# A nanobody against 30S ribosomal protein S9

The starting design is a nanobody (VHH) that sits against a largely helical face of 30S ribosomal protein S9 from Candidatus Parvarchaeota. All structures and binding effects here are model predictions, and experiments might show something different.

Target sequence: MSKVNVFTAKRKTTVARGVIEQGDGSVYINSKSLDAYNDKLFKMMVTEPIILSGDTYKKYSFKIFVTGGGNMARATAVRAVIAKALSSKEKSLRKVFLSYDRTLLVDDKRVTEPQKPYRSAARALKQTSYR

Starting design: DVQLVESGGGLVQPGGSLRLSCAASGRTDSILYMGWFRQAPGKEREFIGAINWDDGRPYYALSEKGRFTISRDNSKNTLYLQMNSLRPEDTAVYYCAAVALDSDDYNLFAYWGQGTLVTVSS

Predicted starting complex, target first:
Amino acid sequence: MSKVNVFTAKRKTTVARGVIEQGDGSVYINSKSLDAYNDKLFKMMVTEPIILSGDTYKKYSFKIFVTGGGNMARATAVRAVIAKALSSKEKSLRKVFLSYDRTLLVDDKRVTEPQKPYRSAARALKQTSYR
Amino acid sequence: DVQLVESGGGLVQPGGSLRLSCAASGRTDSILYMGWFRQAPGKEREFIGAINWDDGRPYYALSEKGRFTISRDNSKNTLYLQMNSLRPEDTAVYYCAAVALDSDDYNLFAYWGQGTLVTVSS
Repeated sequence: MSKVNVFTAKRKTTVARGVIEQGDGSVYINSKSLDAYNDKLFKMMVTEPIILSGDTYKKYSFKIFVTGGGNMARATAVRAVIAKALSSKEKSLRKVFLSYDRTLLVDDKRVTEPQKPYRSAARALKQTSYR
Repeated sequence: DVQLVESGGGLVQPGGSLRLSCAASGRTDSILYMGWFRQAPGKEREFIGAINWDDGRPYYALSEKGRFTISRDNSKNTLYLQMNSLRPEDTAVYYCAAVALDSDDYNLFAYWGQGTLVTVSS
């Protein structure tokens, strides 16, 4: 069996997974075309990396499956899968996506300081947090 | 449905400036994004940039070198393209296009204007 590259993005409990292939610009999310989605905010968020690609996206098709979370978390995860997939095919788009919103390619970091020594309060070990 | 009409094209000298306009009408409350494309004779259509119709955030193609500015007048449903420091290679038909809620997933920019010709004479 052949394997394909699967692009993954996570937001809280939401997980999106998708593939990119040669195509005509079609986008399927949970087996439903993006055209059939009627939530304006959801479509705007998912469309952002596609807009940034100009006509480049028309060379490809996307099949994405998303589970968990609410509508906004799903939109955020799905758009990240699209951005990652496009960046893998069109290297110049990586710079474009990062300049507009790093979360298109990079999940938000949680600053978690490991508690290595046994101490009564983990916060007492933390010196500085960055956000 | 959404109707788009470009205006403001014409003849301009190298180094000059021109401002294109695109008036949107019809179901304008369904517009998600509006954008500009151009097509020079014998060349493929080229994306210039777009604007989020909800919050006004602009998005420019990587090839764009900062000579063009996309803006809108929300109260008039009008998109603008300000072009500065024009060069002969900017000669093209410039198109306004829209992504709407009812756009086909195969052609995201489903609504197009007729185009306006910009000629930059050397």

Residues are numbered sequentially along each chain, without an antibody numbering scheme. In the binder's CDR1 loop, Leu32 and Tyr33 rest against target Met44. In CDR2, Arg57 and Tyr59 meet target Glu48 and Tyr100. CDR3 places Leu101 against target Lys43, and Asp104 and Asp105 near target Asp35. The framework also takes part, with Phe47 touching target Ile51 and Leu62 touching target Val96.

## CDR3 near target Asp35 and CDR2 near target Leu52

Problem: How does the starting design fare with L101P and D105A together?

Solution: This variant ranks lower, and the starting design is kept. Originally, binder Leu101 lies against target Asn38 and Lys43, with a backbone hydrogen bond to the latter, while binder Asp105 hydrogen-bonds to target Ser33 and sits close to target Asp35. The variant cannot be placed reliably on the target, so there are no new contacts to compare, and this result alone cannot assign blame to either mutation.

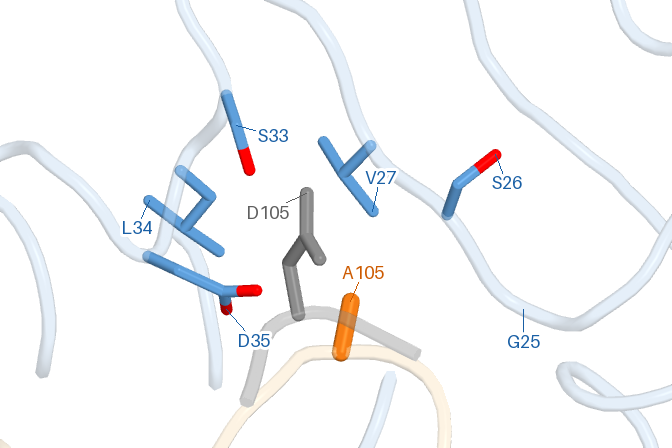
The D105A mutation near target Ser33, Leu34 and Asp35, with the old side chain in gray, the new one in orange and target residues in blue. Throughout, dashed lines are the polar contacts of just the one model drawn; only those that persist from model to model count as bonds in the text.

Problem: What does D105A do by itself?

Solution: It is predicted to be helpful and is carried forward. Binder Ala105 gives up the hydrogen bond to target Ser33 but makes backbone hydrogen bonds to target Asp35 and Tyr57. Removing a negative charge beside target Asp35 probably relieves repulsion and lets the loop settle. The result also points to L101P as the harmful half of the previous pair.

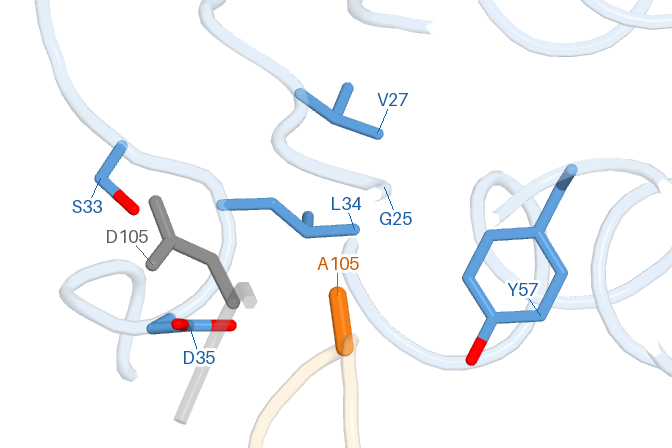
The D105A mutation with target Ser33, Asp35 and Tyr57 among the surrounding residues.

Problem: What happens when Y59F in CDR2 and D104P in CDR3 are added?

Solution: The pair outperforms the best design so far in silico, and both mutations stay. Binder Tyr59 touches target Leu52 and Tyr100 at this stage, and Phe59, lacking the hydroxyl, reaches target Ile51 as well. Binder Asp104 lies against target Asp35, which Pro104 only grazes. Elsewhere, binder Tyr33 loses contact with target Thr47, and binder Arg57 loses its hydrogen bond to the backbone of target Tyr100. A less polar ring may suit the hydrophobic patch, and removing another acid may suit the area around target Asp35, but this variant does not separate the effects.

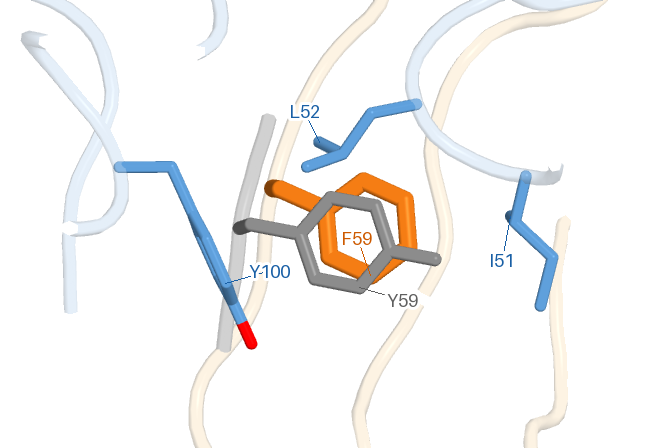
The Y59F mutation beside target Ile51, Leu52 and Tyr100.

Problem: How does a further proline in CDR3, Y106P, affect the ranking?

Solution: Y106P is predicted to be harmless, ranking about level, and is not adopted. Binder Tyr106 only brushes target Asp24, Gly25, Tyr57 and Lys58, whereas Pro106 makes a backbone hydrogen bond to target Tyr57. The aromatic ring seems to contribute little here, or the new bond may offset its loss.

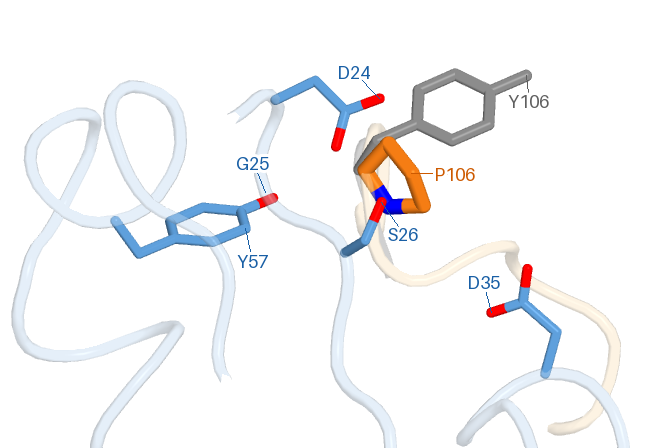
The Y106P mutation near target Asp24, Gly25 and Tyr57.

## CDR1 at target Met44 and the neighbouring CDR2 loop

Problem: What follows from Y33R, which trades an aromatic ring for a positive charge?

Solution: The variant ranks far lower and is set aside. Like Tyr33, binder Arg33 hydrogen-bonds to the backbone of target Met44 and lies against target Met44 and Ile51. It even adds a hydrogen bond to target Thr47, while binder Asn52 gains contact with target Met44. These contacts do not explain the drop. One possibility is the cost of drawing a flexible, charged side chain out of water and onto a hydrophobic surface.

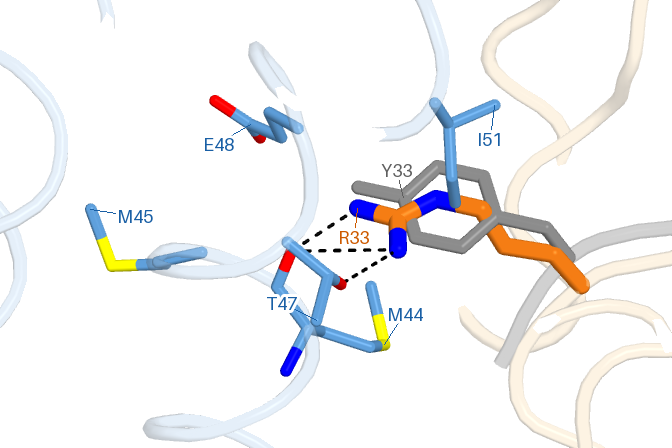
The Y33R mutation facing target Met44, Thr47, Glu48 and Ile51.

Problem: Where does G56D, which adds an acid to CDR2, leave the design?

Solution: It ranks about the same, so binder Gly56 remains. Neither glycine nor aspartate makes a lasting contact with the target here, which probably explains why the change is tolerated.

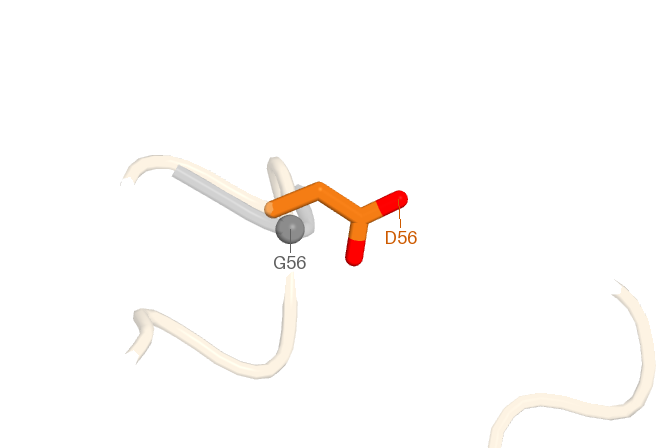
The G56D mutation, with no target residue close enough to be drawn.

## Around target Lys40, Lys43 and Asp35

Problem: What is the effect of enlarging a CDR1 side chain with L32F?

Solution: L32F is predicted to be very harmful and is dropped. Binder Leu32 rests against target Lys40 and Met44. Phe32 keeps those partners and extends to target Lys43, but binder Leu101 no longer packs against that lysine. The larger ring may crowd out its CDR3 neighbour, so that a contact gained by one loop costs a more useful one in another.

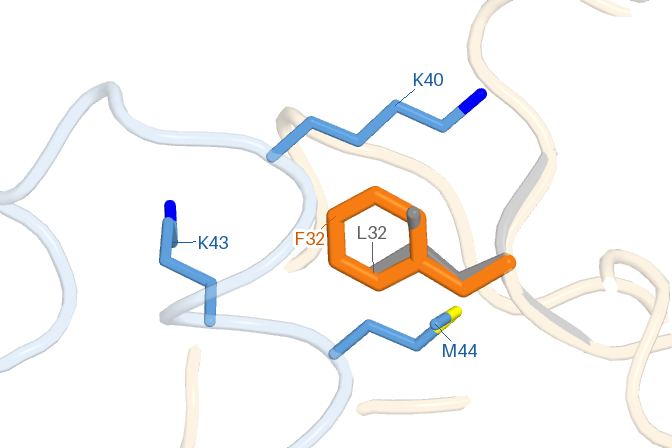
The L32F mutation beside target Lys40, Lys43 and Met44, with the old binder laid onto the new pose.

Problem: How does the design respond to a shorter CDR3 side chain, L101A?

Solution: It underperforms by a wide margin in silico, and Leu101 stays. In the best design so far, this binder leucine lies against target Lys40 and Lys43. Ala101 preserves the backbone hydrogen bond to target Lys43 but loses the packing. Lysine has a long hydrocarbon stem beneath its charged tip, and covering those stems appears to be an important job of the leucine.

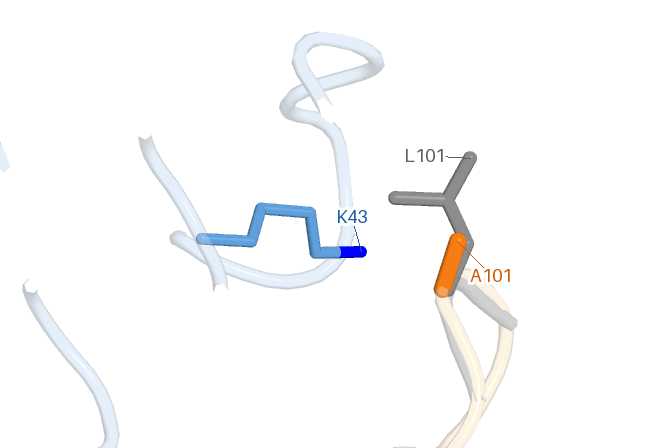
The L101A mutation next to target Lys43, with the old binder superimposed on the new pose.

Problem: How does proline compare with alanine in A105P?

Solution: The proline variant ranks lower and is not kept. Binder Ala105 makes backbone hydrogen bonds to target Asp35 and Tyr57. Pro105 retains the bond to target Tyr57 and presses against target Leu34 and Asp35, but the bond to Asp35 disappears. Proline has no backbone amide hydrogen to donate, which plausibly accounts for the loss.

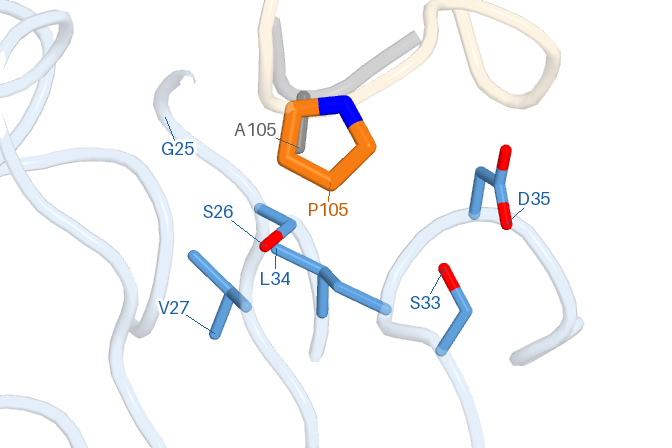
The A105P mutation alongside target Ser33, Leu34 and Asp35.

## The helix face from target Met44 to Ile51

Problem: What comes of removing a hydroxyl from CDR1 with Y33F?

Solution: This variant ranks higher and becomes the best design so far. Binder Phe33 cannot make the tyrosine's hydrogen bond to the backbone of target Met44, but it keeps contact with target Met44 and Ile51 and adds target Thr47 and Glu48. Binder Asn52 also gains hydrogen bonds to target Glu48 and Tyr100, and binder Leu108 now touches target Ile51. Without its hydroxyl, the ring may sit more snugly on the helix and let its neighbours follow.

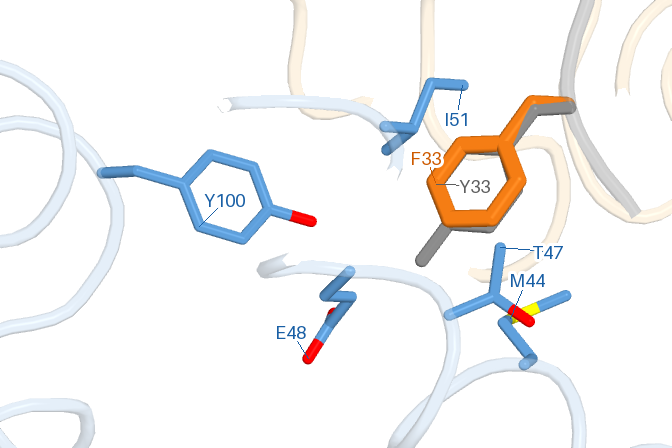
The Y33F mutation against target Met44, Thr47, Glu48 and Ile51.

Problem: How does another hydrophobic residue do at the same position, as F33L?

Solution: F33L ranks far lower, so Phe33 is retained. The binder's phenylalanine spans target Met44, Thr47, Glu48 and Ile51, while the leucine variant yields no dependable arrangement from which to read contacts. Taken with the tyrosine and arginine results, this suggests that the site favors a broad aromatic ring and that hydrophobicity alone is insufficient.

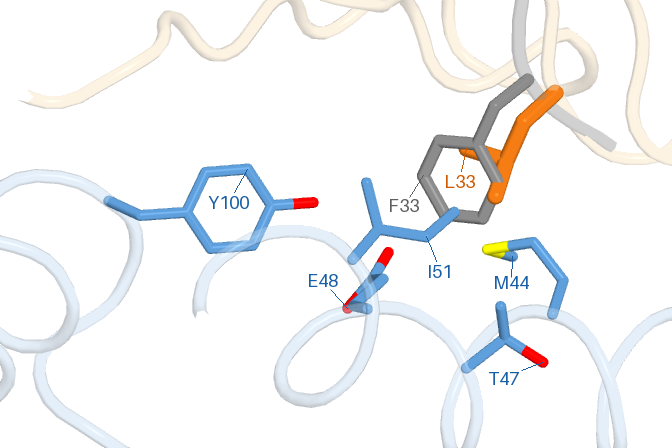
The F33L mutation with target Met44, Thr47, Glu48, Ile51 and Tyr100.

## CDR2 at target Glu48 and Asp101

Problem: What does replacing a positive charge with leucine, R57L, do?

Solution: The mutation is predicted to be harmful and is left out. Binder Arg57 forms salt bridges with target Glu48 and Asp101 and leans on target Tyr100, whereas Leu57 finds no stable partner. Binder Asn52 also loses its hydrogen bond to target Tyr100, and binder Leu108 its contact with target Ile51. The arginine's reach and charge seem to anchor CDR2 at this acidic patch.

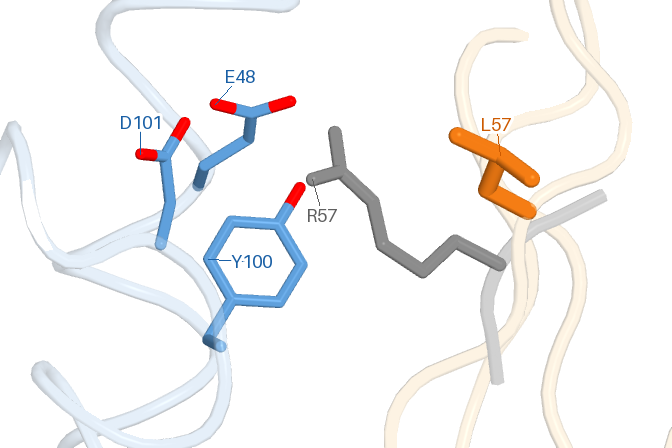
The R57L mutation near target Glu48, Tyr100 and Asp101.

Problem: And what if R57G removes that side chain altogether?

Solution: This variant also underperforms in silico, leaving Arg57 in place. Binder Gly57 has no persistent target contact, so the salt bridges and the packing against target Tyr100 vanish. Binder Asn52 and Leu108 suffer the same losses as before. Because both a bulky and a minimal replacement fall short, the likely cause is the missing arginine rather than a clash from leucine.

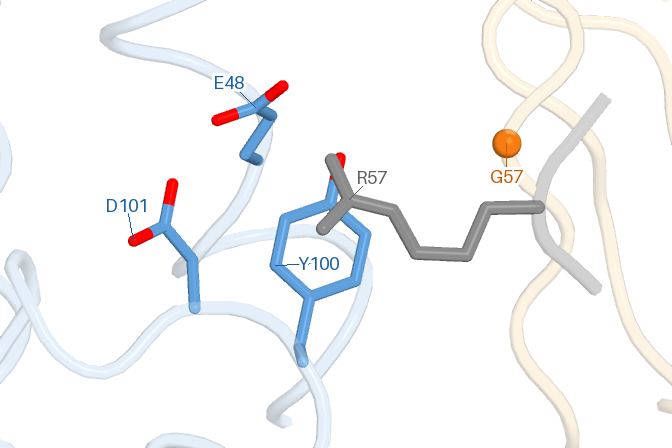
The R57G mutation with target Glu48, Tyr100 and Asp101.

## Hydrophobic contacts at target Met44 and Leu52

Problem: How does L32I, which swaps leucine for its isomer, compare?

Solution: Isoleucine ranks lower, and binder Leu32 is kept. Both side chains touch target Lys40 and Met44, so the contacts offer no explanation. Isoleucine branches closer to the backbone, and together with L32F this suggests a position that is sensitive to shape.

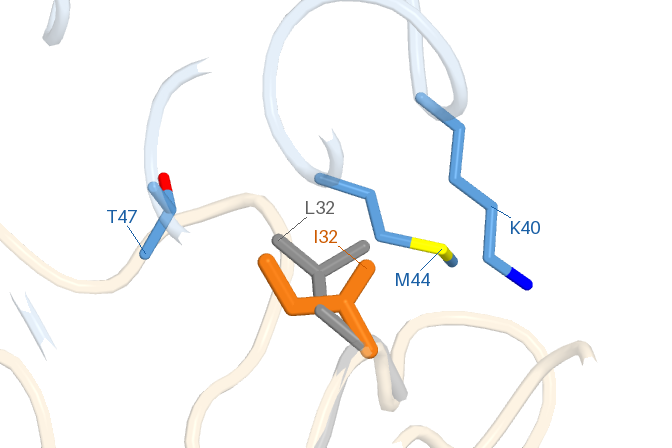
The L32I mutation beside target Lys40, Met44 and Thr47.

Problem: What happens when F59Y restores the original CDR2 tyrosine?

Solution: The reversal is predicted to be harmful, so binder Phe59 stays. Either ring lies against target Ile51, Leu52 and Tyr100, and the contacts alone do not distinguish them. The hydroxyl makes no hydrogen bond to the target here and may be costly to bury. This variant isolates position 59 and supports a benefit from Y59F, while the separate effect of D104P remains unknown.

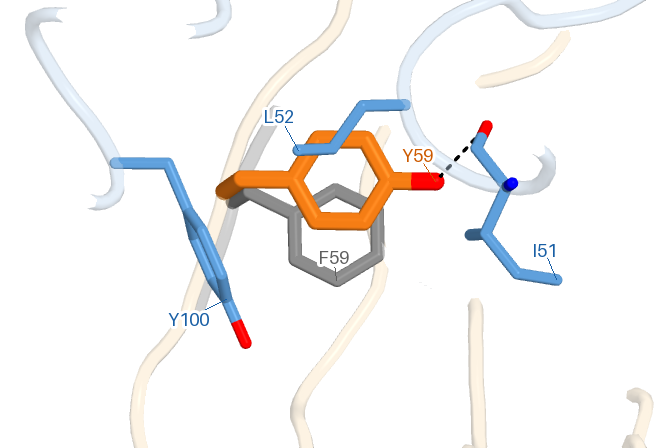
The F59Y mutation among target Ile51, Leu52 and Tyr100.

## The interface as a whole

The best design overall carries Y33F, Y59F, D104P and D105A. It ranks far higher than the starting design, and its interface is predicted with confidence.

Final design: DVQLVESGGGLVQPGGSLRLSCAASGRTDSILFMGWFRQAPGKEREFIGAINWDDGRPFYALSEKGRFTISRDNSKNTLYLQMNSLRPEDTAVYYCAAVALDSPAYNLFAYWGQGTLVTVSS

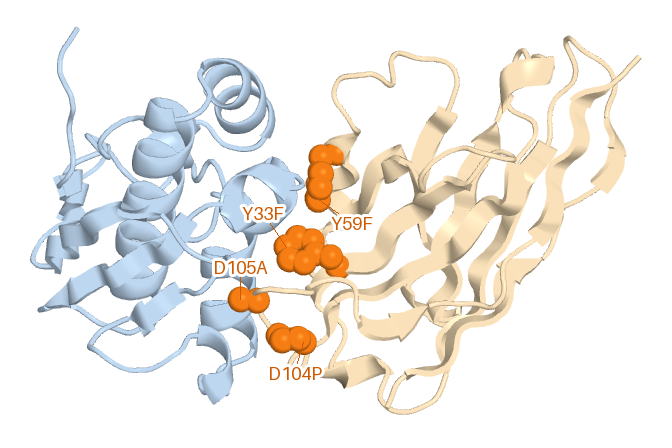
The whole final complex, with the target in pale blue, the binder in pale orange and the side chains that differ from the start as orange spheres.

The predictions favor aromatic rings without hydroxyls at binder positions 33 and 59, covering the target helix from Met44 to Leu52 and the nearby target Tyr100. They favor leucine at binder positions 32 and 101, against target Lys40, Lys43 and Met44, and arginine at binder position 57, bridging target Glu48 and Asp101. Beside target Asp35, binder position 105 does best with a small, neutral residue whose backbone can donate a hydrogen bond. Binder positions 56 and 106 tolerate the changes tried.

The same predictions argue against arginine or leucine at binder position 33, phenylalanine or isoleucine at 32, alanine or proline at 101, aspartate or proline at 105, and giving up the long, positively charged side chain at 57.